# Minibinder variants against bacterial S-adenosylmethionine decarboxylase

The starting design is an 88-residue helical minibinder that rests its first two helices and a loop against bacterial S-adenosylmethionine decarboxylase proenzyme. All structures and outcomes here are computed predictions, not measurements.

Target sequence: MKQVLEAPIVAACGRHLLADFHGATNLFDGTPAAEIFRQAAEAAGATVLDTNFHDFGQRAGFTGVAILAESHISIHTWPEVGYAAIDIFMCGDCDPRVALDHLSKYFRPSRTELRDITRGAPNAVAIAS

Starting binder: QSEESYEEFMEFRAALAAAAEEYGLSDRAEDALLNLAKMMLENPDGNYENPFDAYSYEEIMKIVEEEMEKYPKVREILEKFLESIASR

In silico complex, binder last:
Amino acid sequence: MKQVLEAPIVAACGRHLLADFHGATNLFDGTPAAEIFRQAAEAAGATVLDTNFHDFGQRAGFTGVAILAESHISIHTWPEVGYAAIDIFMCGDCDPRVALDHLSKYFRPSRTELRDITRGAPNAVAIAS
Amino acid sequence: QSEESYEEFMEFRAALAAAAEEYGLSDRAEDALLNLAKMMLENPDGNYENPFDAYSYEEIMKIVEEEMEKYPKVREILEKFLESIASR
């Protein structure tokens, strides 16, 4: 009955996924990637405010960011080694794992190393899911 | 299993990168070949469904066939890859 702990339940500000995609494809051209990032963010429940993607040319790949009401998603690619560094930071009721799954289907990594980090957790025992 | 697929794919990628540098393959052509290799690893039966692909299977195959016609080495690289995954 008195499960009220006298302190409010404090949710973390957000979740930050750091994903290392190895053996990936679609690492050269940022133009189609920008739309994929918009779709991934929307599937995760986020609202896209802007995207900014820059192609380096000469087989050097691209870098990019999707700016969200709920934070951001970013990428940098190294086509010469088949690698992409991706970060997905989202607050609110978003599910960044949904965005990651969406990006995985597009970039097709053979292997993904993932770190899932809680950000802004002033009370660690009250971490939001 | 996925480690073997990774090694085979990365050998294909390295050979293709060398060919791309030698013949001046476009990024689009290089990505088409890489995506075909992935599709074959993921769906050996040839039934591809990927709503997020920038290109349909037919578009990928058109690009790939053009490159193989222009550059016999590109055909050789793809055939070697297919042989390596068929042994599994």

Helices 1 and 2 meet the target loop running from Gly23 to Phe28, and helix 2 also reaches the target's Arg59 and Arg108. The binder loop that follows lies against a target helix at His102 and Lys105. Every mutation below is in the binder, and each variant is compared with the working design, the best one so far.

## Serine in place of Ala15, glutamate in place of Asp31

Ala15, in helix 1, has no steady target contact, while Asp31, in helix 2, hydrogen-bonds to the backbone of target Asn26 and touches target Phe28. Predicted engagement of the target wanes sharply. The variant has no reliable pose, so contacts cannot show which mutation is responsible.

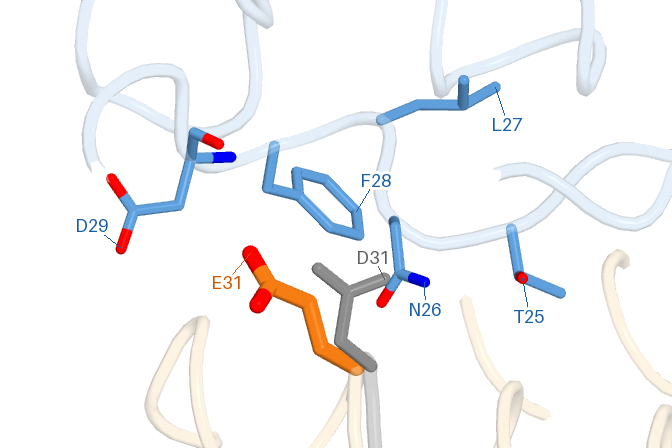
Glutamate (orange) in place of Asp31 (gray), overlaid on the earlier pose, with target Thr25 to Asp29 in blue. The close-ups each come from a single predicted structure, whose polar contacts are dashed; only those that persist from model to model count as bonds in the text.

## Histidine in place of Asp27, tyrosine in place of Phe52

Asp27, in helix 2, lies against target Phe28, and the loop residue Phe52 against target His102 and Lys105. As modeled, the pair appears to enhance binding, and this becomes the working design. Both keep those contacts. His27 adds hydrogen bonds to target Asp29 and the Gln58 backbone, and Tyr52 reaches target Tyr106. Removing a negative charge near Asp29 may help, as may the wider aromatic contact.

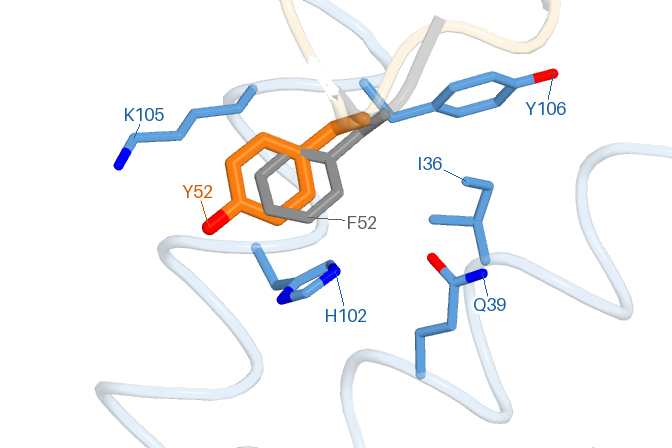
Tyrosine in place of Phe52, with target His102, Lys105 and Tyr106.

## Glutamine in place of Asn35, isoleucine in place of Tyr52

Asn35, in helix 2, hydrogen-bonds to target Thr25 and Asn26, and Tyr52 lies along the target helix. The mutations have a roughly neutral influence on predicted binding and are not kept. Gln35 still bonds to target Thr25 but trades Asn26 for Arg108, while Ile52 touches only target Lys105. The longer amide probably preserves part of asparagine's role.

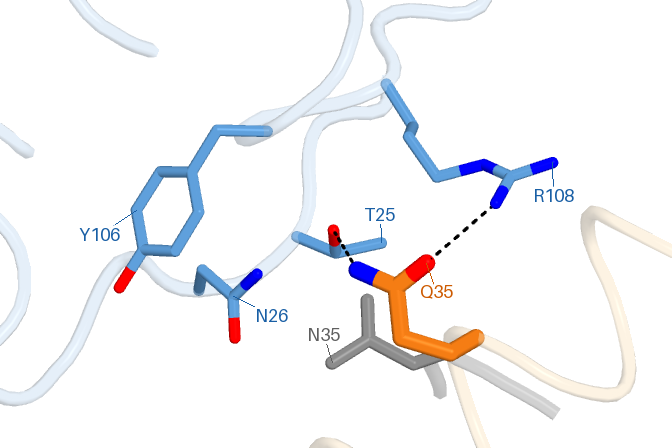
Glutamine in place of Asn35, with target Thr25, Asn26 and Arg108.

## Asparagine in place of His27, glutamate in place of Asp31

His27 contacts target Phe28, Asp29 and Gln58; Asp31 bonds to target Asn26, close to the like charge of Asp29. Following these mutations, the binder is expected to bind about as tightly as the working design, which stays. Asn27 bonds to the target backbone at Gly57 and Arg59, and Glu31 at Asn26 and Leu27, apparently an even exchange. Glutamate is therefore tolerated at position 31, at least alongside Asn27.

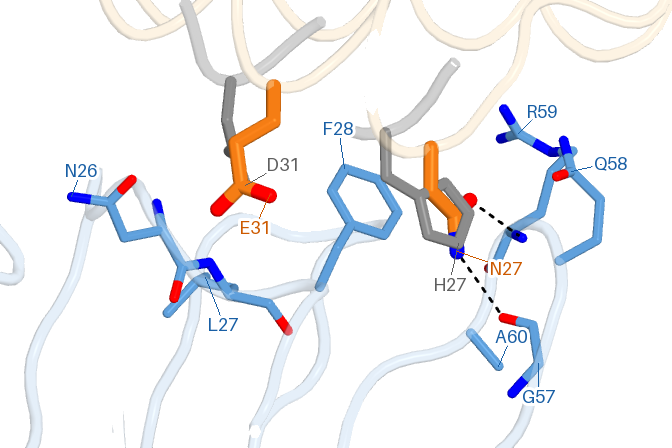
Asparagine in place of His27 and glutamate in place of Asp31, with target Asn26 to Phe28 and Gly57 to Ala60.

## Tryptophan in place of Asp31, glutamine in place of Met39

Asp31 holds the backbone of target Asn26, and Met39, further along helix 2, leans on target Arg108. Computed engagement falls steeply. No dependable pose emerges. A bulky indole may be a poor substitute for a carboxylate that accepts backbone hydrogen bonds, though losing Met39 could also contribute.

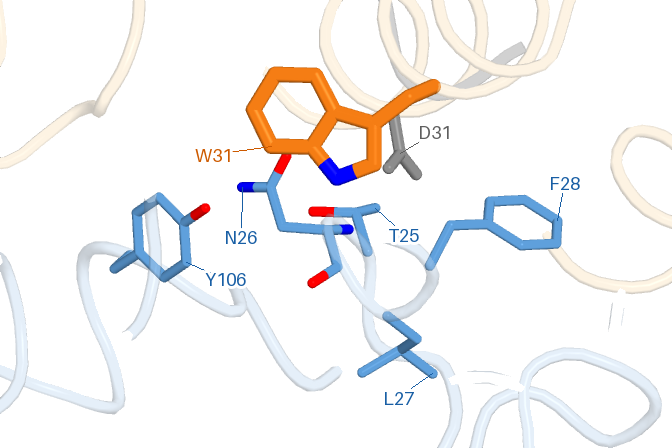
Tryptophan in place of Asp31, overlaid on the earlier pose, with target Thr25 to Phe28 and Tyr106.

## Leucine in place of Phe9

Phe9, in helix 1, covers target Gly23 and Thr25. The modeled mutation appears to impair binding severely. Leu9 only grazes target Gly23 and Ser110, and binder Asn50 loses its bond to the backbone of target Lys105. Glycine leaves its backbone exposed, and a broad ring likely covers that surface better than leucine can.

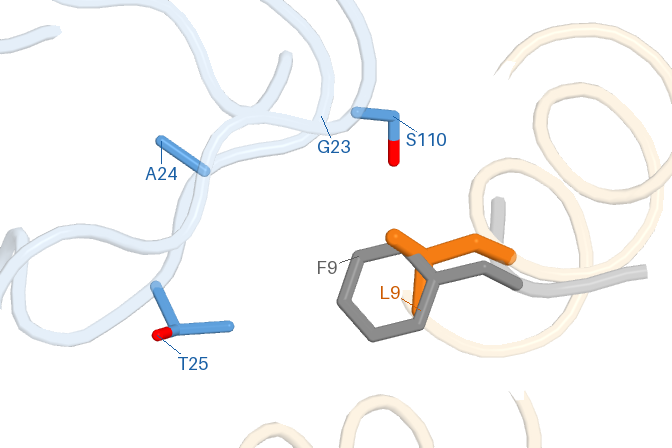
Leucine in place of Phe9, with target Gly23, Thr25 and Ser110.

## Tyrosine in place of Glu30, lysine in place of Asn35

Glu30 touches target Phe28 and forms a salt bridge with target Arg59; Asn35 bonds to target Thr25 and Asn26. These helix 2 mutations strongly disfavor predicted binding. The binder cannot be placed with confidence. Removing the salt bridge and putting a positive charge near target Arg108 are both plausible causes.

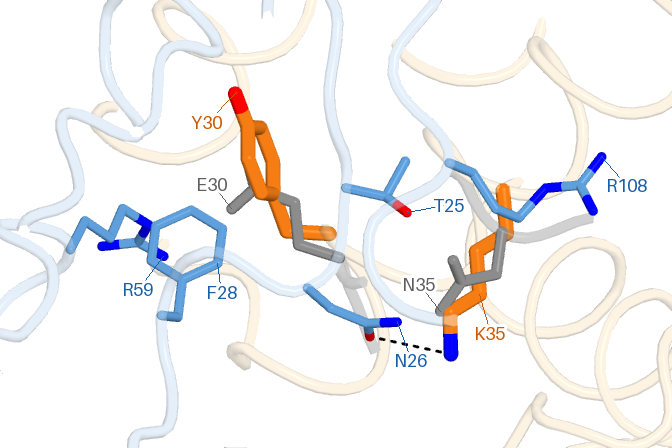
Tyrosine in place of Glu30 and lysine in place of Asn35, with target Thr25, Asn26, Phe28, Arg59 and Arg108.

## Valine in place of Arg13

Arg13 extends from helix 1 to hydrogen-bond with the target backbone at Ala24 and Pro79, resting against Gly82. With valine, the binder is expected to bind less tightly. Val13 just brushes target Pro79, and binder Met10 now meets target Val81. Valine's short reach and lack of side-chain donors probably explain the loss.

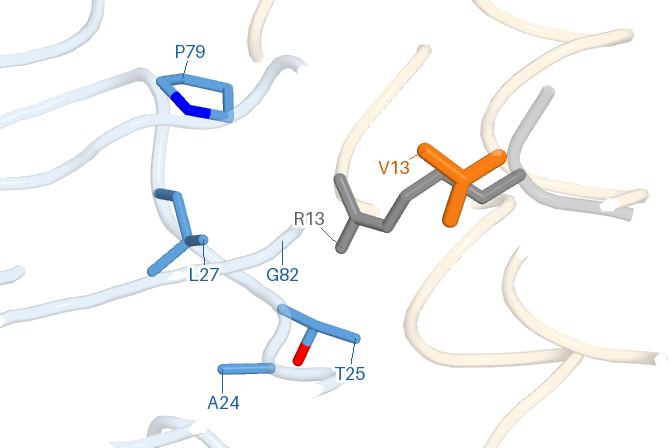
Valine in place of Arg13, with target Ala24, Pro79 and Gly82.

## Phenylalanine in place of Leu78

Leu78, in helix 4, makes no lasting contact with the target. Predicted engagement intensifies, and the mutation joins the working design. Phe78 also stays off the interface, while binder His27 gains packing against target Asp29 and binder Phe9 loses it against target Thr25. These shifts do not explain the gain; better packing within the binder is one possibility.

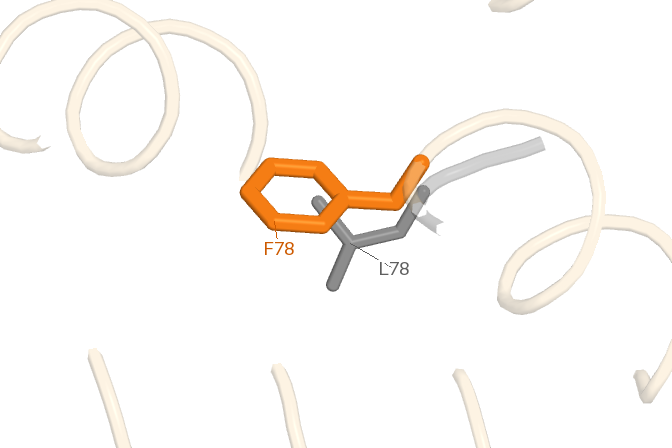
Phenylalanine in place of Leu78, with no target residue near enough to draw.

## Methionine in place of Arg13, aspartate in place of Ala17

Arg13 bonds to target Ala24 and Pro79, and Ala17, a turn along helix 1, scarcely reaches target Arg59. In the model, this pair appears to impair binding. Met13 keeps only the contact with target Gly82, Asp17 forms a salt bridge with target Arg59, and binder His27 and Asp31 lose their earlier hydrogen bonds. The new charge pair seemingly cannot make up for those losses.

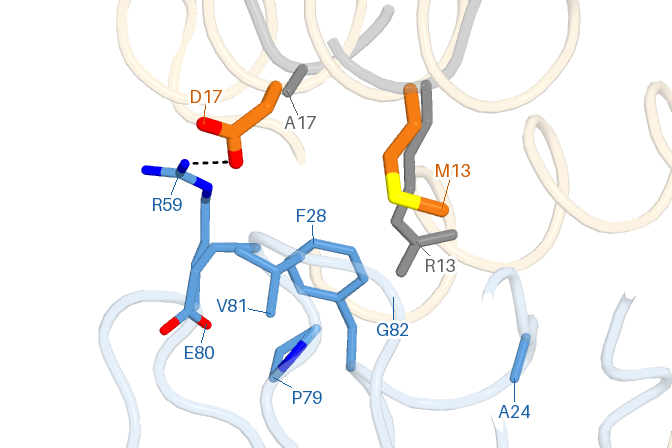
Methionine in place of Arg13 and aspartate in place of Ala17, with target Ala24, Arg59, Pro79 and Gly82.

## Asparagine in place of His27

His27 sits against target Phe28 and Asp29, bonding to the latter and to the backbone of target Gln58. The mutation has little influence on computed binding and is not kept. Asn27 retains only target Phe28, which binder Asp31 now also touches. Histidine's hydrogen bonds thus seem dispensable.

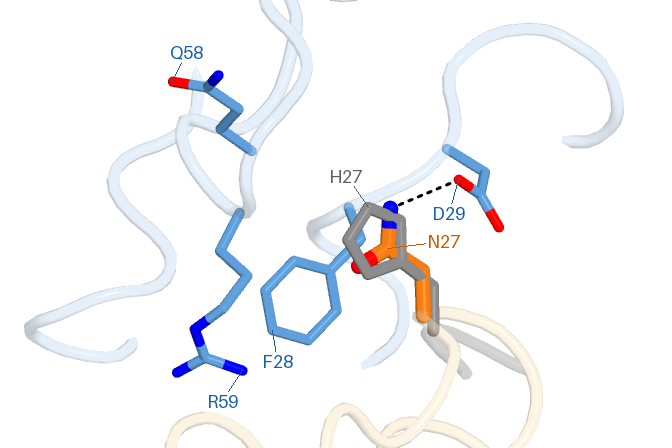
Asparagine in place of His27, with target Phe28, Asp29 and Gln58.

## Tyrosine in place of Asn35

Asn35 links target Thr25 and Asn26 through its amide. Following this mutation, the binder is predicted to bind far less tightly. Tyr35 loses both bonds, instead lying against target Arg108 and bonding to the backbone of target Lys105. The ring is probably too large for a site that accepts asparagine or glutamine.

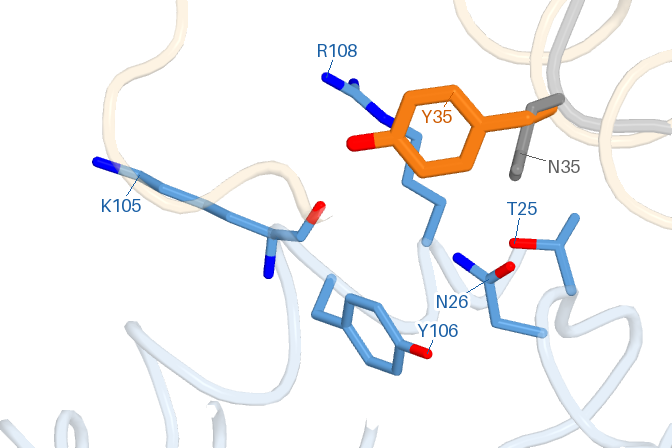
Tyrosine in place of Asn35, with target Thr25, Asn26, Lys105 and Arg108.

## Glutamate in place of Ala17, valine in place of Tyr52

Ala17 grazes target Arg59, and Tyr52 rests on target His102 and Lys105. Modeled engagement wanes greatly. Glu17 only brushes target Phe28, and Val52 keeps both of tyrosine's partners. Binder His27 and Asp31 lose bonds to target Asp29 and Asn26, respectively, suggesting a shift in seating that cannot be assigned to either mutation.

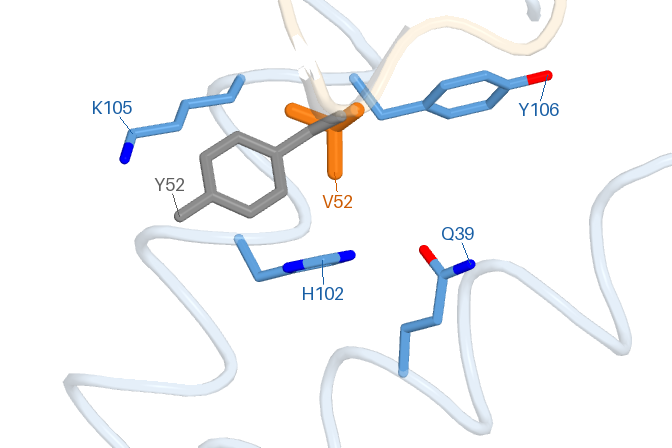
Valine in place of Tyr52, with target His102, Lys105 and Tyr106.

## Asparagine in place of His27, valine in place of Ile77

His27 contacts target Phe28, Asp29 and Gln58, whereas Ile77, in helix 4, has no steady target partner. The modeled pair appears to enhance binding, and both mutations are kept. Asn27 bonds to the target backbone at Phe28, Gly57 and Arg59. Binder Leu25 gains a bond to target Gln58, and binder Asp31 to target Leu27. Val77 stays off the interface, but since Asn27 alone is neutral, it likely helps indirectly, either by itself or together with Asn27.

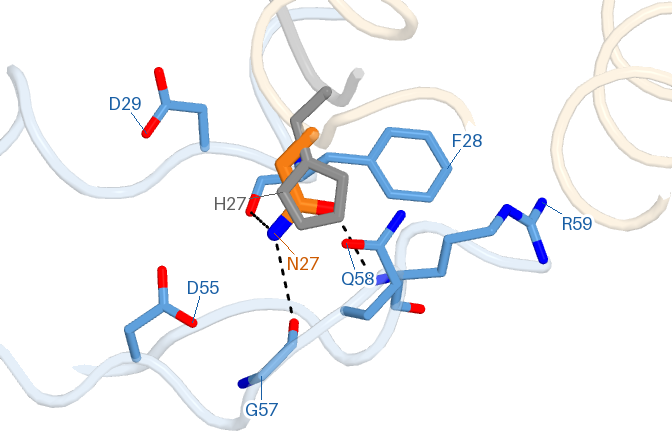
Asparagine in place of His27, with target Phe28, Asp29, Gly57 and Arg59.

## Valine in place of Arg13, glutamate in place of Ala17

Arg13 spans the target backbone at Ala24 and Pro79, and Ala17 lightly touches target Arg59. These mutations heavily disfavor predicted binding. Val13 makes neither of arginine's bonds. Glu17 gains a salt bridge with target Arg59 as binder Glu30 loses its own, so the added acid may merely take over an existing partner.

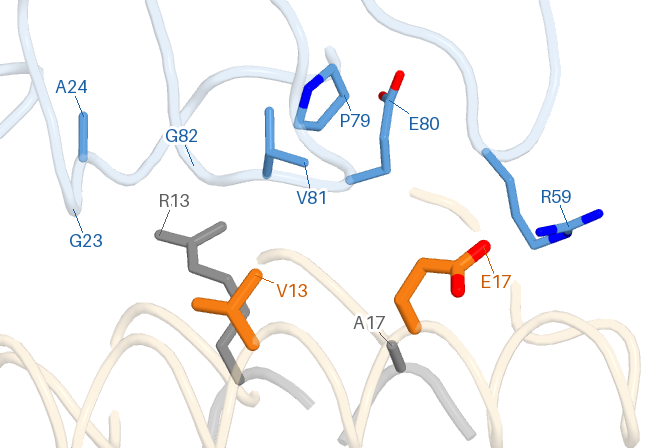
Valine in place of Arg13 and glutamate in place of Ala17, with target Ala24, Arg59, Pro79 and Glu80.

## Threonine in place of Tyr55

Tyr55, in the binder's loop, lies against target Pro32. With threonine, the binder is expected to bind about as tightly, and the working design stays. Thr55 has no steady target contact, which suggests that this ring contributes little.

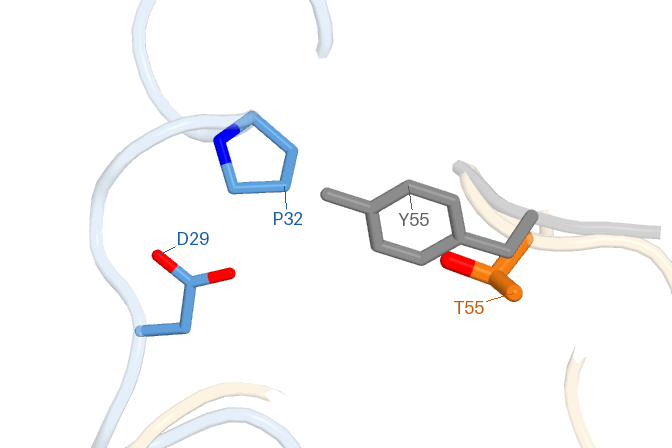
Threonine in place of Tyr55, with target Asp29 and Pro32.

## The resulting design and what the target favors

The best design carries asparagine in place of Asp27, tyrosine in place of Phe52, valine in place of Ile77 and phenylalanine in place of Leu78. It is predicted to bind far better than the start, with a confidently modeled interface.

Final binder: QSEESYEEFMEFRAALAAAAEEYGLSNRAEDALLNLAKMMLENPDGNYENPYDAYSYEEIMKIVEEEMEKYPKVREVFEKFLESIASR

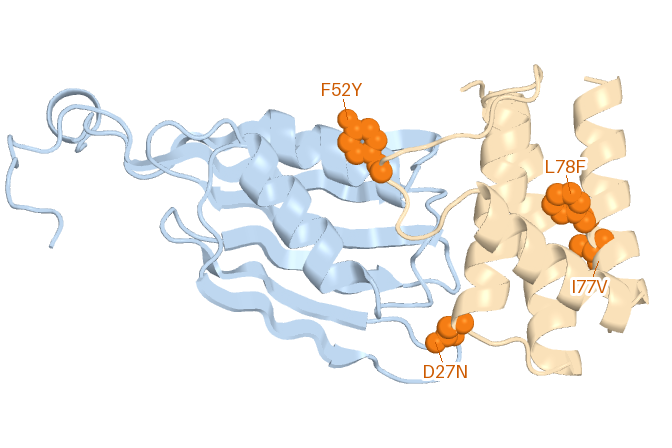
The final complex, with the target pale blue, the binder pale orange and side chains that differ from the start as orange spheres.

The predictions favor a binder that hydrogen-bonds to the target's loop backbone, especially from Gly23 to Asp29. On binder helix 1, they prefer an aromatic ring at position 9 and arginine's long reach and donors at 13. On helix 2, they prefer asparagine or histidine at 27, a carboxylate at 31 and an amide at 35. Binder Glu30 and Asp53 pair with target Arg59 and Arg108, respectively, and binder Lys38 bonds to target Gly23, Arg108 and Ser110, though none is tested alone.

In the binder's loop, tyrosine is the best-supported choice at 52, while 55 tolerates threonine. Positions 77 and 78 appear to matter without steady target contact. The predictions argue against shrinking Phe9, replacing Arg13 with a hydrophobic residue or putting tyrosine at 35. On the weaker evidence of paired mutations, they also discourage tryptophan at 31, lysine at 35 and an extra acid at 17.